The target was a DUF6894 domain-containing protein from Sphingopyxis, possibly a single domain of it: MPRFFFHLFDGAEEIDAQGSELDDDASALREAIRFGGGLLRDDPDMLVRDQGLRINVTDESGELNCALIVQIVDAKWRPPPGG

The starting binder was a nanobody: EVQLVESGGGLVQAGGSLRLFCAASGFTYRHYLDAWLRQAPGKRREWVADITNRGRTNYADSVKDRFTISRDNAKNTVSLQMNSLKPEDTAIYFCARRPLGPRSFLHSDRGEPYYWGQGTQVTVSS

The site combined hydrophobic target residues (Phe6 and Leu8 on strands, Phe35, Leu39 and Met46 on helices) with many acidic ones, including Asp10, Asp16, Glu31, Asp42 and Asp43. Numbering is sequential along each chain and follows no antibody scheme, and every substitution was in the binder. Nothing was measured experimentally: all structures and binding effects were computed predictions.

The start had no reliable pose, so the original contacts were unknown for Arg103 to Leu and Phe105 to Leu, both in CDR3. Adding the pair was predicted to weaken binding. The variant could not be placed reliably either, leaving no contacts to explain why.

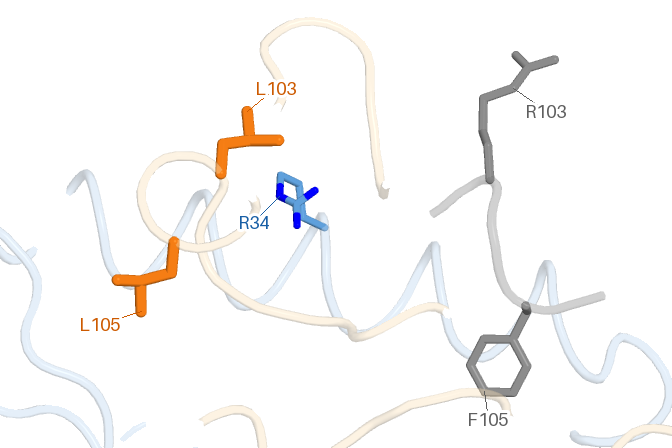
Arg103 to Leu and Phe105 to Leu near target Arg34, with the old binder overlaid on the new pose (old side chains gray, new orange, target blue). In every panel, a dashed line is a polar contact in that particular model; a bond that most other predictions lack is treated as absent in the text.

Phe105 to Tyr was also made in the start. The predicted outcome was a gain of affinity, and this became the working design. A credible pose emerged, with Tyr105 against target Phe35, Gly38, Leu39 and Asp42. The ring probably covered the helix where glycine left room, while the hydroxyl suited the polar edge.

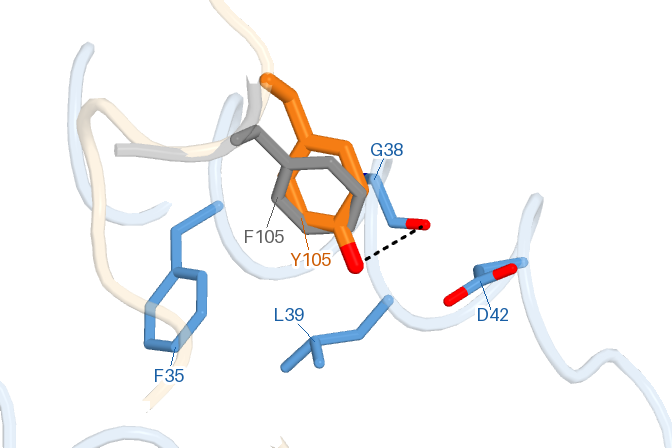
Phe105 to Tyr beside target Phe35, Gly38, Leu39 and Asp42.

Tyr105 to Gln exchanged that helix-covering ring for a flexible amide. Computed binding strength shrank sharply, and the pose became uncertain. Polarity alone apparently could not replace the aromatic surface.

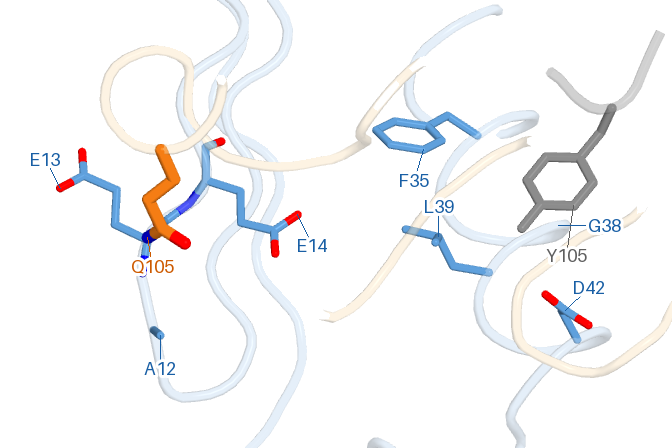
Tyr105 to Gln overlaid on the earlier pose, with target Phe35, Gly38, Leu39 and Asp42.

In CDR1, Tyr29 to Asn came with His31 to Arg. Tyr29 had rested on target Glu14, while His31 hydrogen-bonded to target Asp10 and lay against Met46. These substitutions were expected to make binding much weaker. No dependable pose remained. Arginine may have fitted poorly in the compact histidine's place, but either change could have been responsible.

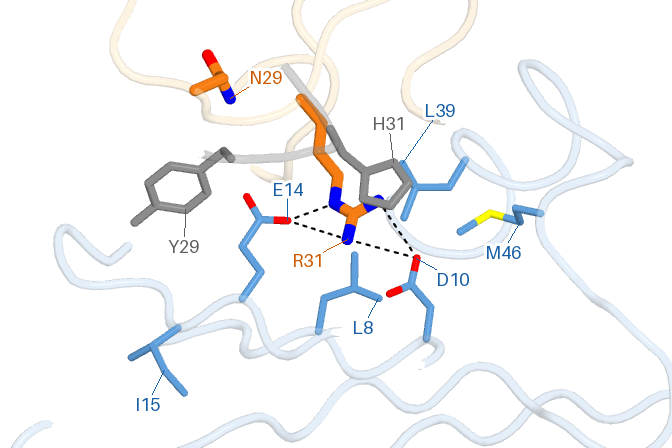
Tyr29 to Asn and His31 to Arg near target Asp10, Glu14 and Met46.

Arg54 to His in CDR2 was paired with Pro102 to Ile in CDR3. Arg54 had only grazed target Asp43, and Pro102 sat against target Phe6 and Phe35. The prediction was improved affinity, and both were carried forward. His54 hydrogen-bonded to target Asp43 and contacted Asp45 and Met46, while Ile102 kept both phenylalanines and Tyr29 lost its packing with target Glu14. The new hydrogen bond, a better hydrophobic fit, or both may have helped.

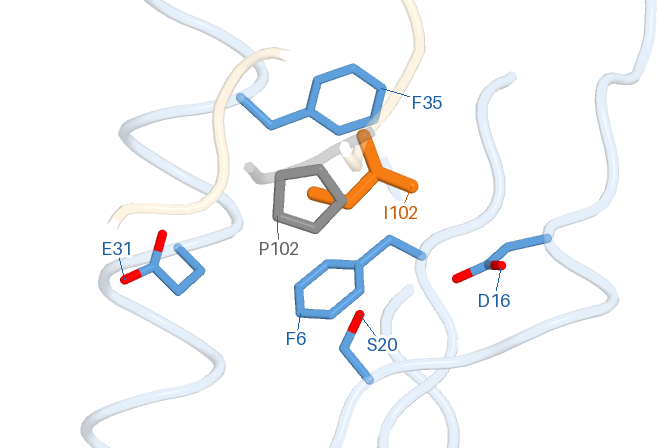
Pro102 to Ile beside target Phe6 and Phe35.

His31 to Arg was then combined with Arg103 to Leu. His31 had engaged target Asp10 and Met46. Arg103 had formed a salt bridge with target Asp16 and hydrogen bonds to Gln18, Ser20 and the Gly19 backbone. Modelled binding strength fell steeply, with no trustworthy pose. Leucine could not supply that polar network, a plausible cost, though its share was not isolated.

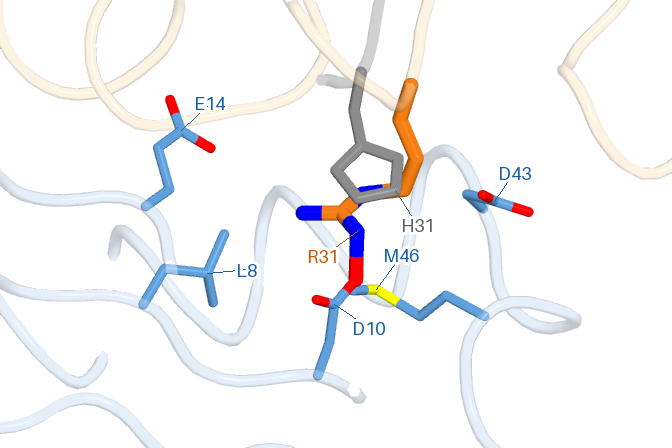
His31 to Arg near target Leu8, Asp10 and Met46.

Gly101 to Thr and His107 to Tyr both altered CDR3. Gly101 had brushed target Glu14 and Phe35, while His107 made a backbone hydrogen bond to target Glu31 and leaned on Arg34. Adding them was predicted to loosen binding. Tyr107 only skimmed those partners, and Thr101 hardly reached target Phe35. New packing elsewhere, His31 on target Leu8 and Ile102 on target Glu31, apparently did not compensate.

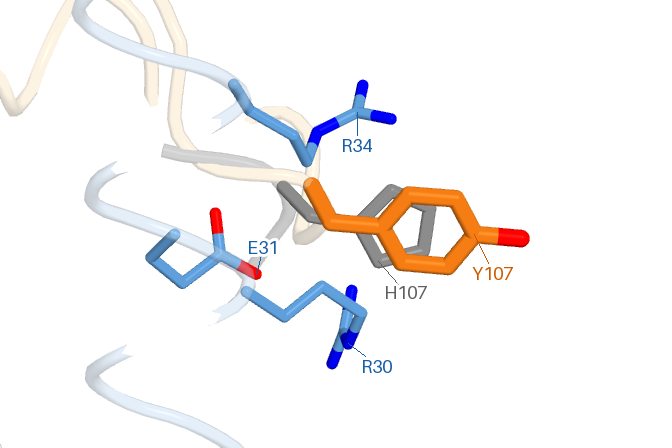
His107 to Tyr beside target Arg30, Glu31 and Arg34.

Gly101 to Thr alone replaced the same lightly contacting glycine. The computed result was a loss of affinity. Thr101 still brushed target Glu14 and Phe35, and Ile102 gained target Glu31, so the contacts did not explain it. The loop may have needed a backbone conformation that glycine adopts more easily.

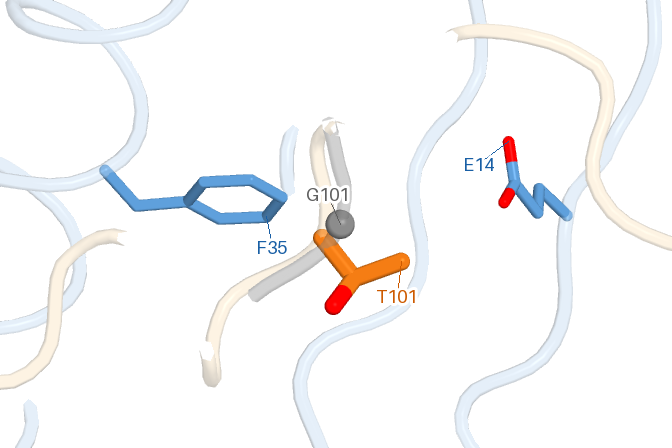
Gly101 to Thr near target Glu14 and Phe35.

Arg30 to Tyr changed a CDR1 residue that had formed a salt bridge with target Asp10 and touched Ala12. For this variant, predicted binding strength declined. Tyr30 lay against target Glu14, and both it and His31 made backbone hydrogen bonds to that residue. These were probably worth less than the lost charge pair.

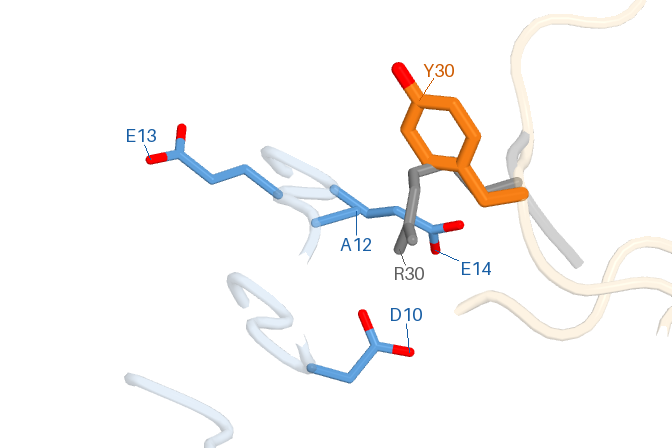
Arg30 to Tyr with target Asp10, Ala12 and Glu14.

His54 to Met came with Ser108 to Tyr. His54 had engaged target Asp43, Asp45 and Met46, whereas Ser108 in CDR3 had no consistent partner. The pair was expected to weaken binding greatly. Met54 kept only target Asp45, and Tyr108 grazed target Leu22 and Glu31, although Tyr29 regained target Glu14. Losing the hydrogen bond to Asp43 likely contributed.

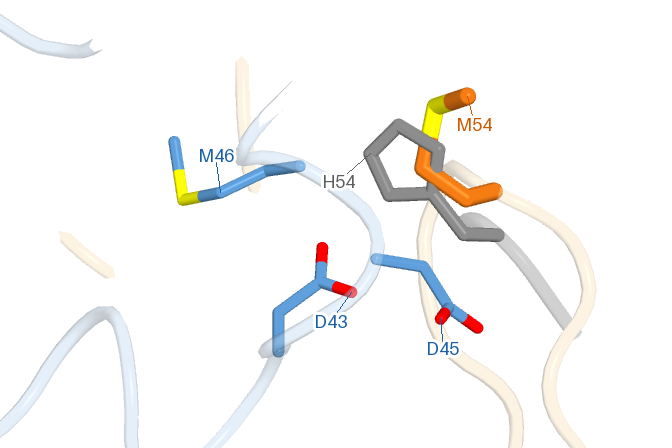
His54 to Met beside target Asp43, Asp45 and Met46.

His54 to Asn and Arg56 to His changed that same hydrogen-bonding histidine and a CDR2 arginine that had scarcely reached target Pro44 and Asp45. The predicted outcome was higher affinity, and both joined the working design. Asn54 kept the hydrogen bond to target Asp43 and nestled against Asp43 and Asp45. His56 settled on target Pro44, and binder Thr52 gained a hydrogen bond to Asp43. Together, the smaller side chains may have let CDR2 sit more snugly.

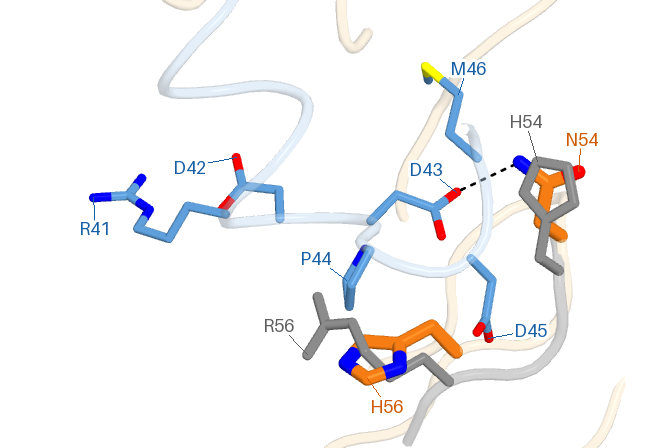
His54 to Asn and Arg56 to His near target Asp43, Pro44 and Asp45.

Gly101 to Thr was next paired with Ile102 to Pro. Gly101 had lightly touched target Phe35, and Ile102 had rested on target Phe6 and Phe35. Computed binding strength dropped sharply. Pro102 retained both rings and His31 gained target Leu8, but Arg103 lost its hydrogen bond to target Ser20. Two adjacent, more restricted residues may have strained the loop.

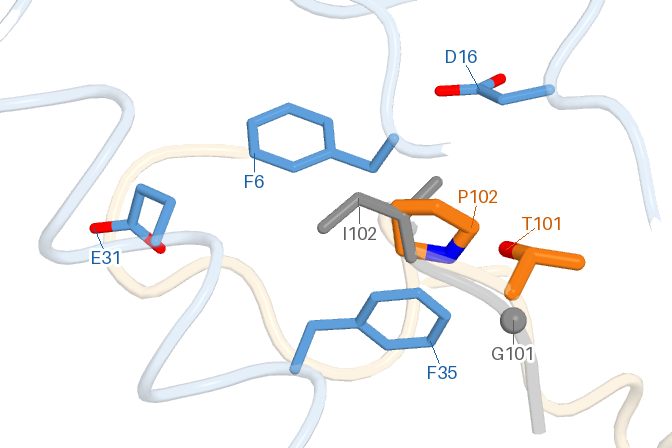
Gly101 to Thr and Ile102 to Pro near target Phe6 and Phe35.

His56 to Arg with Ile102 to Pro replaced the ring on target Pro44 and the side chain on the two phenylalanines. Adding these was predicted to make binding far weaker. Pro102 kept its partners. Arg56 formed a salt bridge with target Asp42 but approached the like-charged target Arg41, and Thr52 lost its hold on target Asp43. Repulsion and a disturbed CDR2 may have offset the salt bridge.

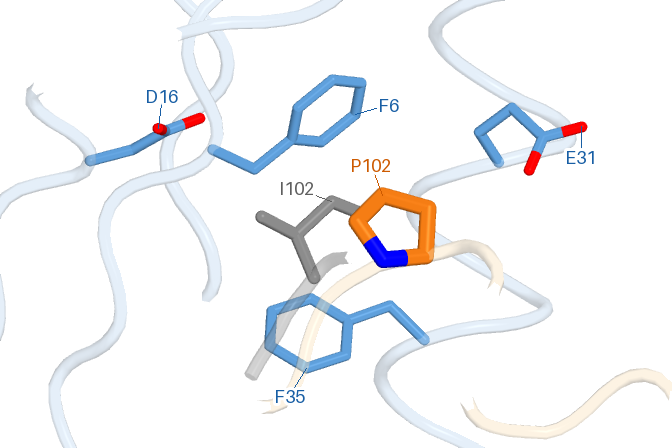
Ile102 to Pro with target Phe6, Asp16, Glu31 and Phe35.

Asn53 to Tyr also came with Ile102 to Pro. Asn53 in CDR2 had made only glancing contact with target Asp43, while Ile102 met the phenylalanines. The prediction was a large loss of affinity. Without a convincing pose, the bulky tyrosine's effect could not be separated from the proline's.

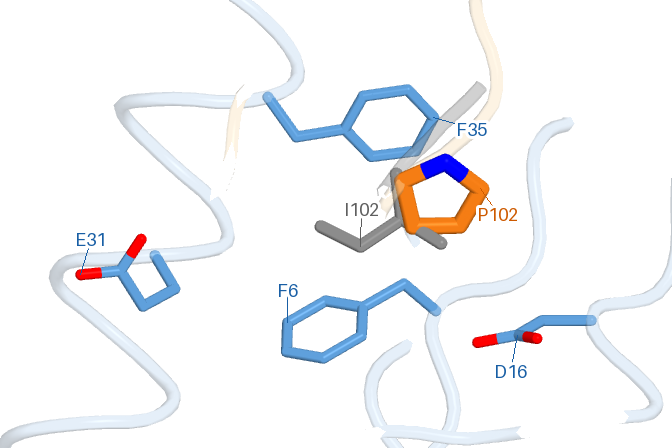
Ile102 to Pro near target Phe6 and Phe35.

His56 to Arg and Gly101 to Thr altered the packing on target Pro44 and the faint contact with target Phe35. For this variant, modelled binding strength shrank greatly. Arg56 still met Pro44 and hydrogen-bonded to the target Asp42 backbone, and Thr101 stayed peripheral. However, target Asp43 lost both the Thr52 hydrogen bond and the Asn54 packing, which probably added to the threonine's cost.

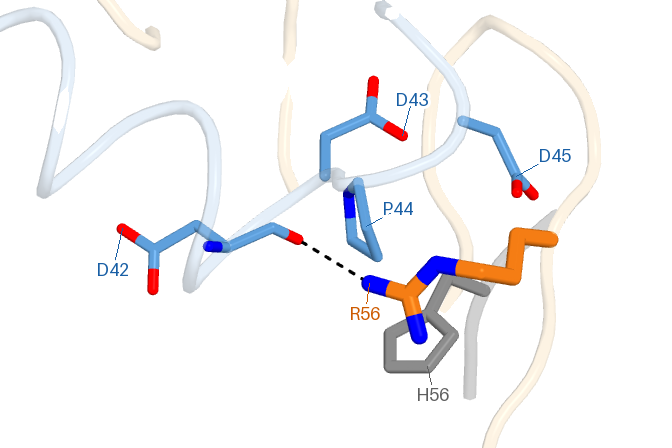
His56 to Arg beside target Asp42, Asp43 and Pro44.

Leu100 to Met accompanied Tyr105 to Glu in CDR3. Leu100 had skimmed target Phe35, Leu39 and Asp42. Tyr105 had covered that helix, with a hydrogen bond to target Asp42 and a backbone one to Arg34. The substitutions were expected to weaken binding severely. The pose shifted: Met100 met target Leu39 and Asp42, but Glu105 had no stable partner and Ile102 left both phenylalanines. New contacts from binder Arg30, His31 and Leu33 did not compensate. A carboxylate probably suited neither the hydrophobic patch nor its acidic edge.

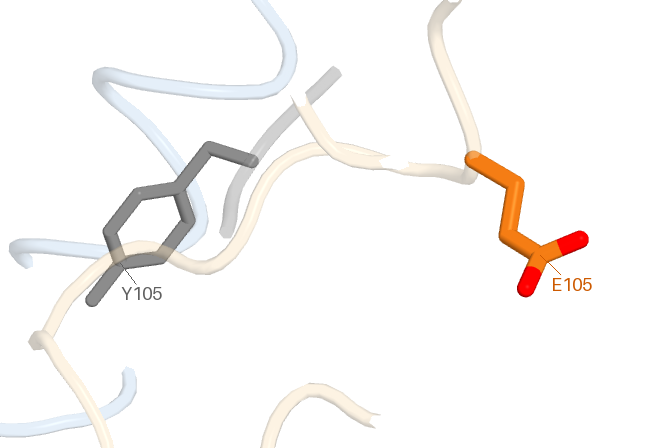
Tyr105 to Glu, with the old binder overlaid on the new pose and no target residue near enough to draw.

Asn54 to Ile and Gly101 to Ala replaced a hydrogen-bonding partner of target Asp43 and the glycine near target Phe35. The computed outcome was a steep loss of affinity, and the binder could not be placed reliably. Isoleucine's side chain cannot hydrogen-bond and alanine restricts the backbone, so either might have mattered.

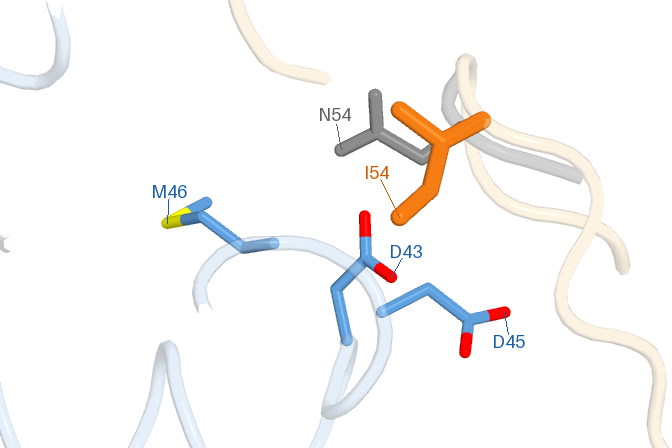
Asn54 to Ile overlaid on the earlier pose, with target Asp43, Asp45 and Met46.

Asn54 to His and His56 to Ser changed the residues lying along target Asp43, Pro44 and Asp45. Predicted binding strength fell a long way, and the pose was unresolved. Histidine had been accommodated at 54 earlier, so serine may have been too small at 56, though it was never tried alone.

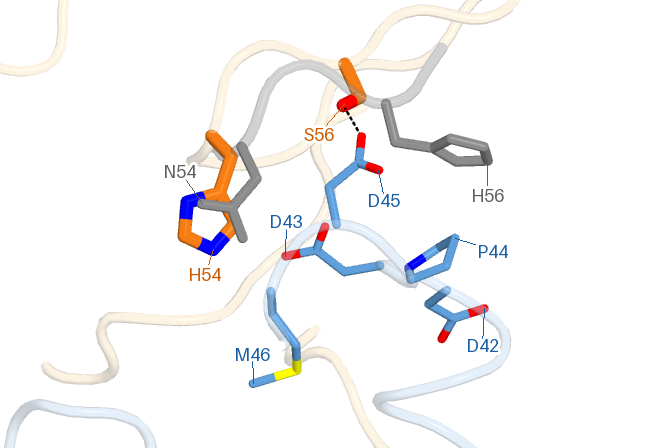
Asn54 to His and His56 to Ser near target Asp43, Pro44 and Asp45.

The best design overall carried Arg54 to Asn, Arg56 to His, Pro102 to Ile and Phe105 to Tyr. It was predicted to bind far better than the start, with moderate confidence in its interface.

Its sequence was: EVQLVESGGGLVQAGGSLRLFCAASGFTYRHYLDAWLRQAPGKRREWVADITNNGHTNYADSVKDRFTISRDNAKNTVSLQMNSLKPEDTAIYFCARRPLGIRSYLHSDRGEPYYWGQGTQVTVSS

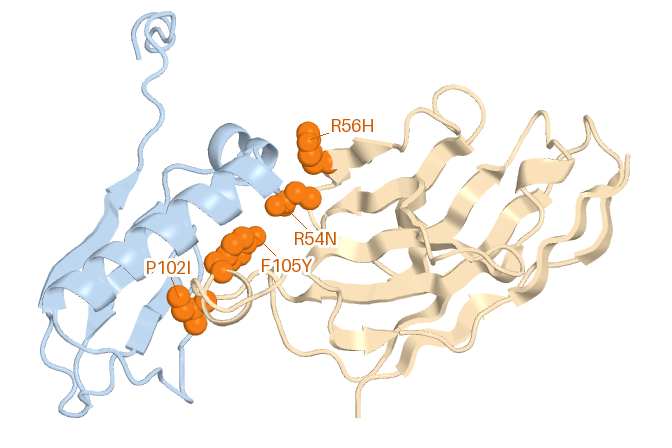
The final complex, with the target pale blue, the binder pale orange and side chains differing from the start as orange spheres.

The predictions favored a binder that covered the target's hydrophobic patch and offered polar partners to the surrounding acids. In CDR3, that meant Tyr105 on the helix, the clearest single gain, with aliphatic Ile102 on target Phe6 and Phe35 and a flexible Gly101 beside it. Arg103 paired with target Asp16, while Leu106 and His107 engaged target Glu31. In CDR1, Arg30 and His31 held target Asp10. In CDR2, small polar Thr52 and Asn54 bonded to target Asp43, and the His56 ring rested on target Pro44.

The predictions argued directly against Gln105, Thr101 and Tyr30. On evidence from paired substitutions only, they also disfavored Glu105, Leu103, Pro102, Tyr107, arginine at 31 or 56, and hydrophobic side chains at 54.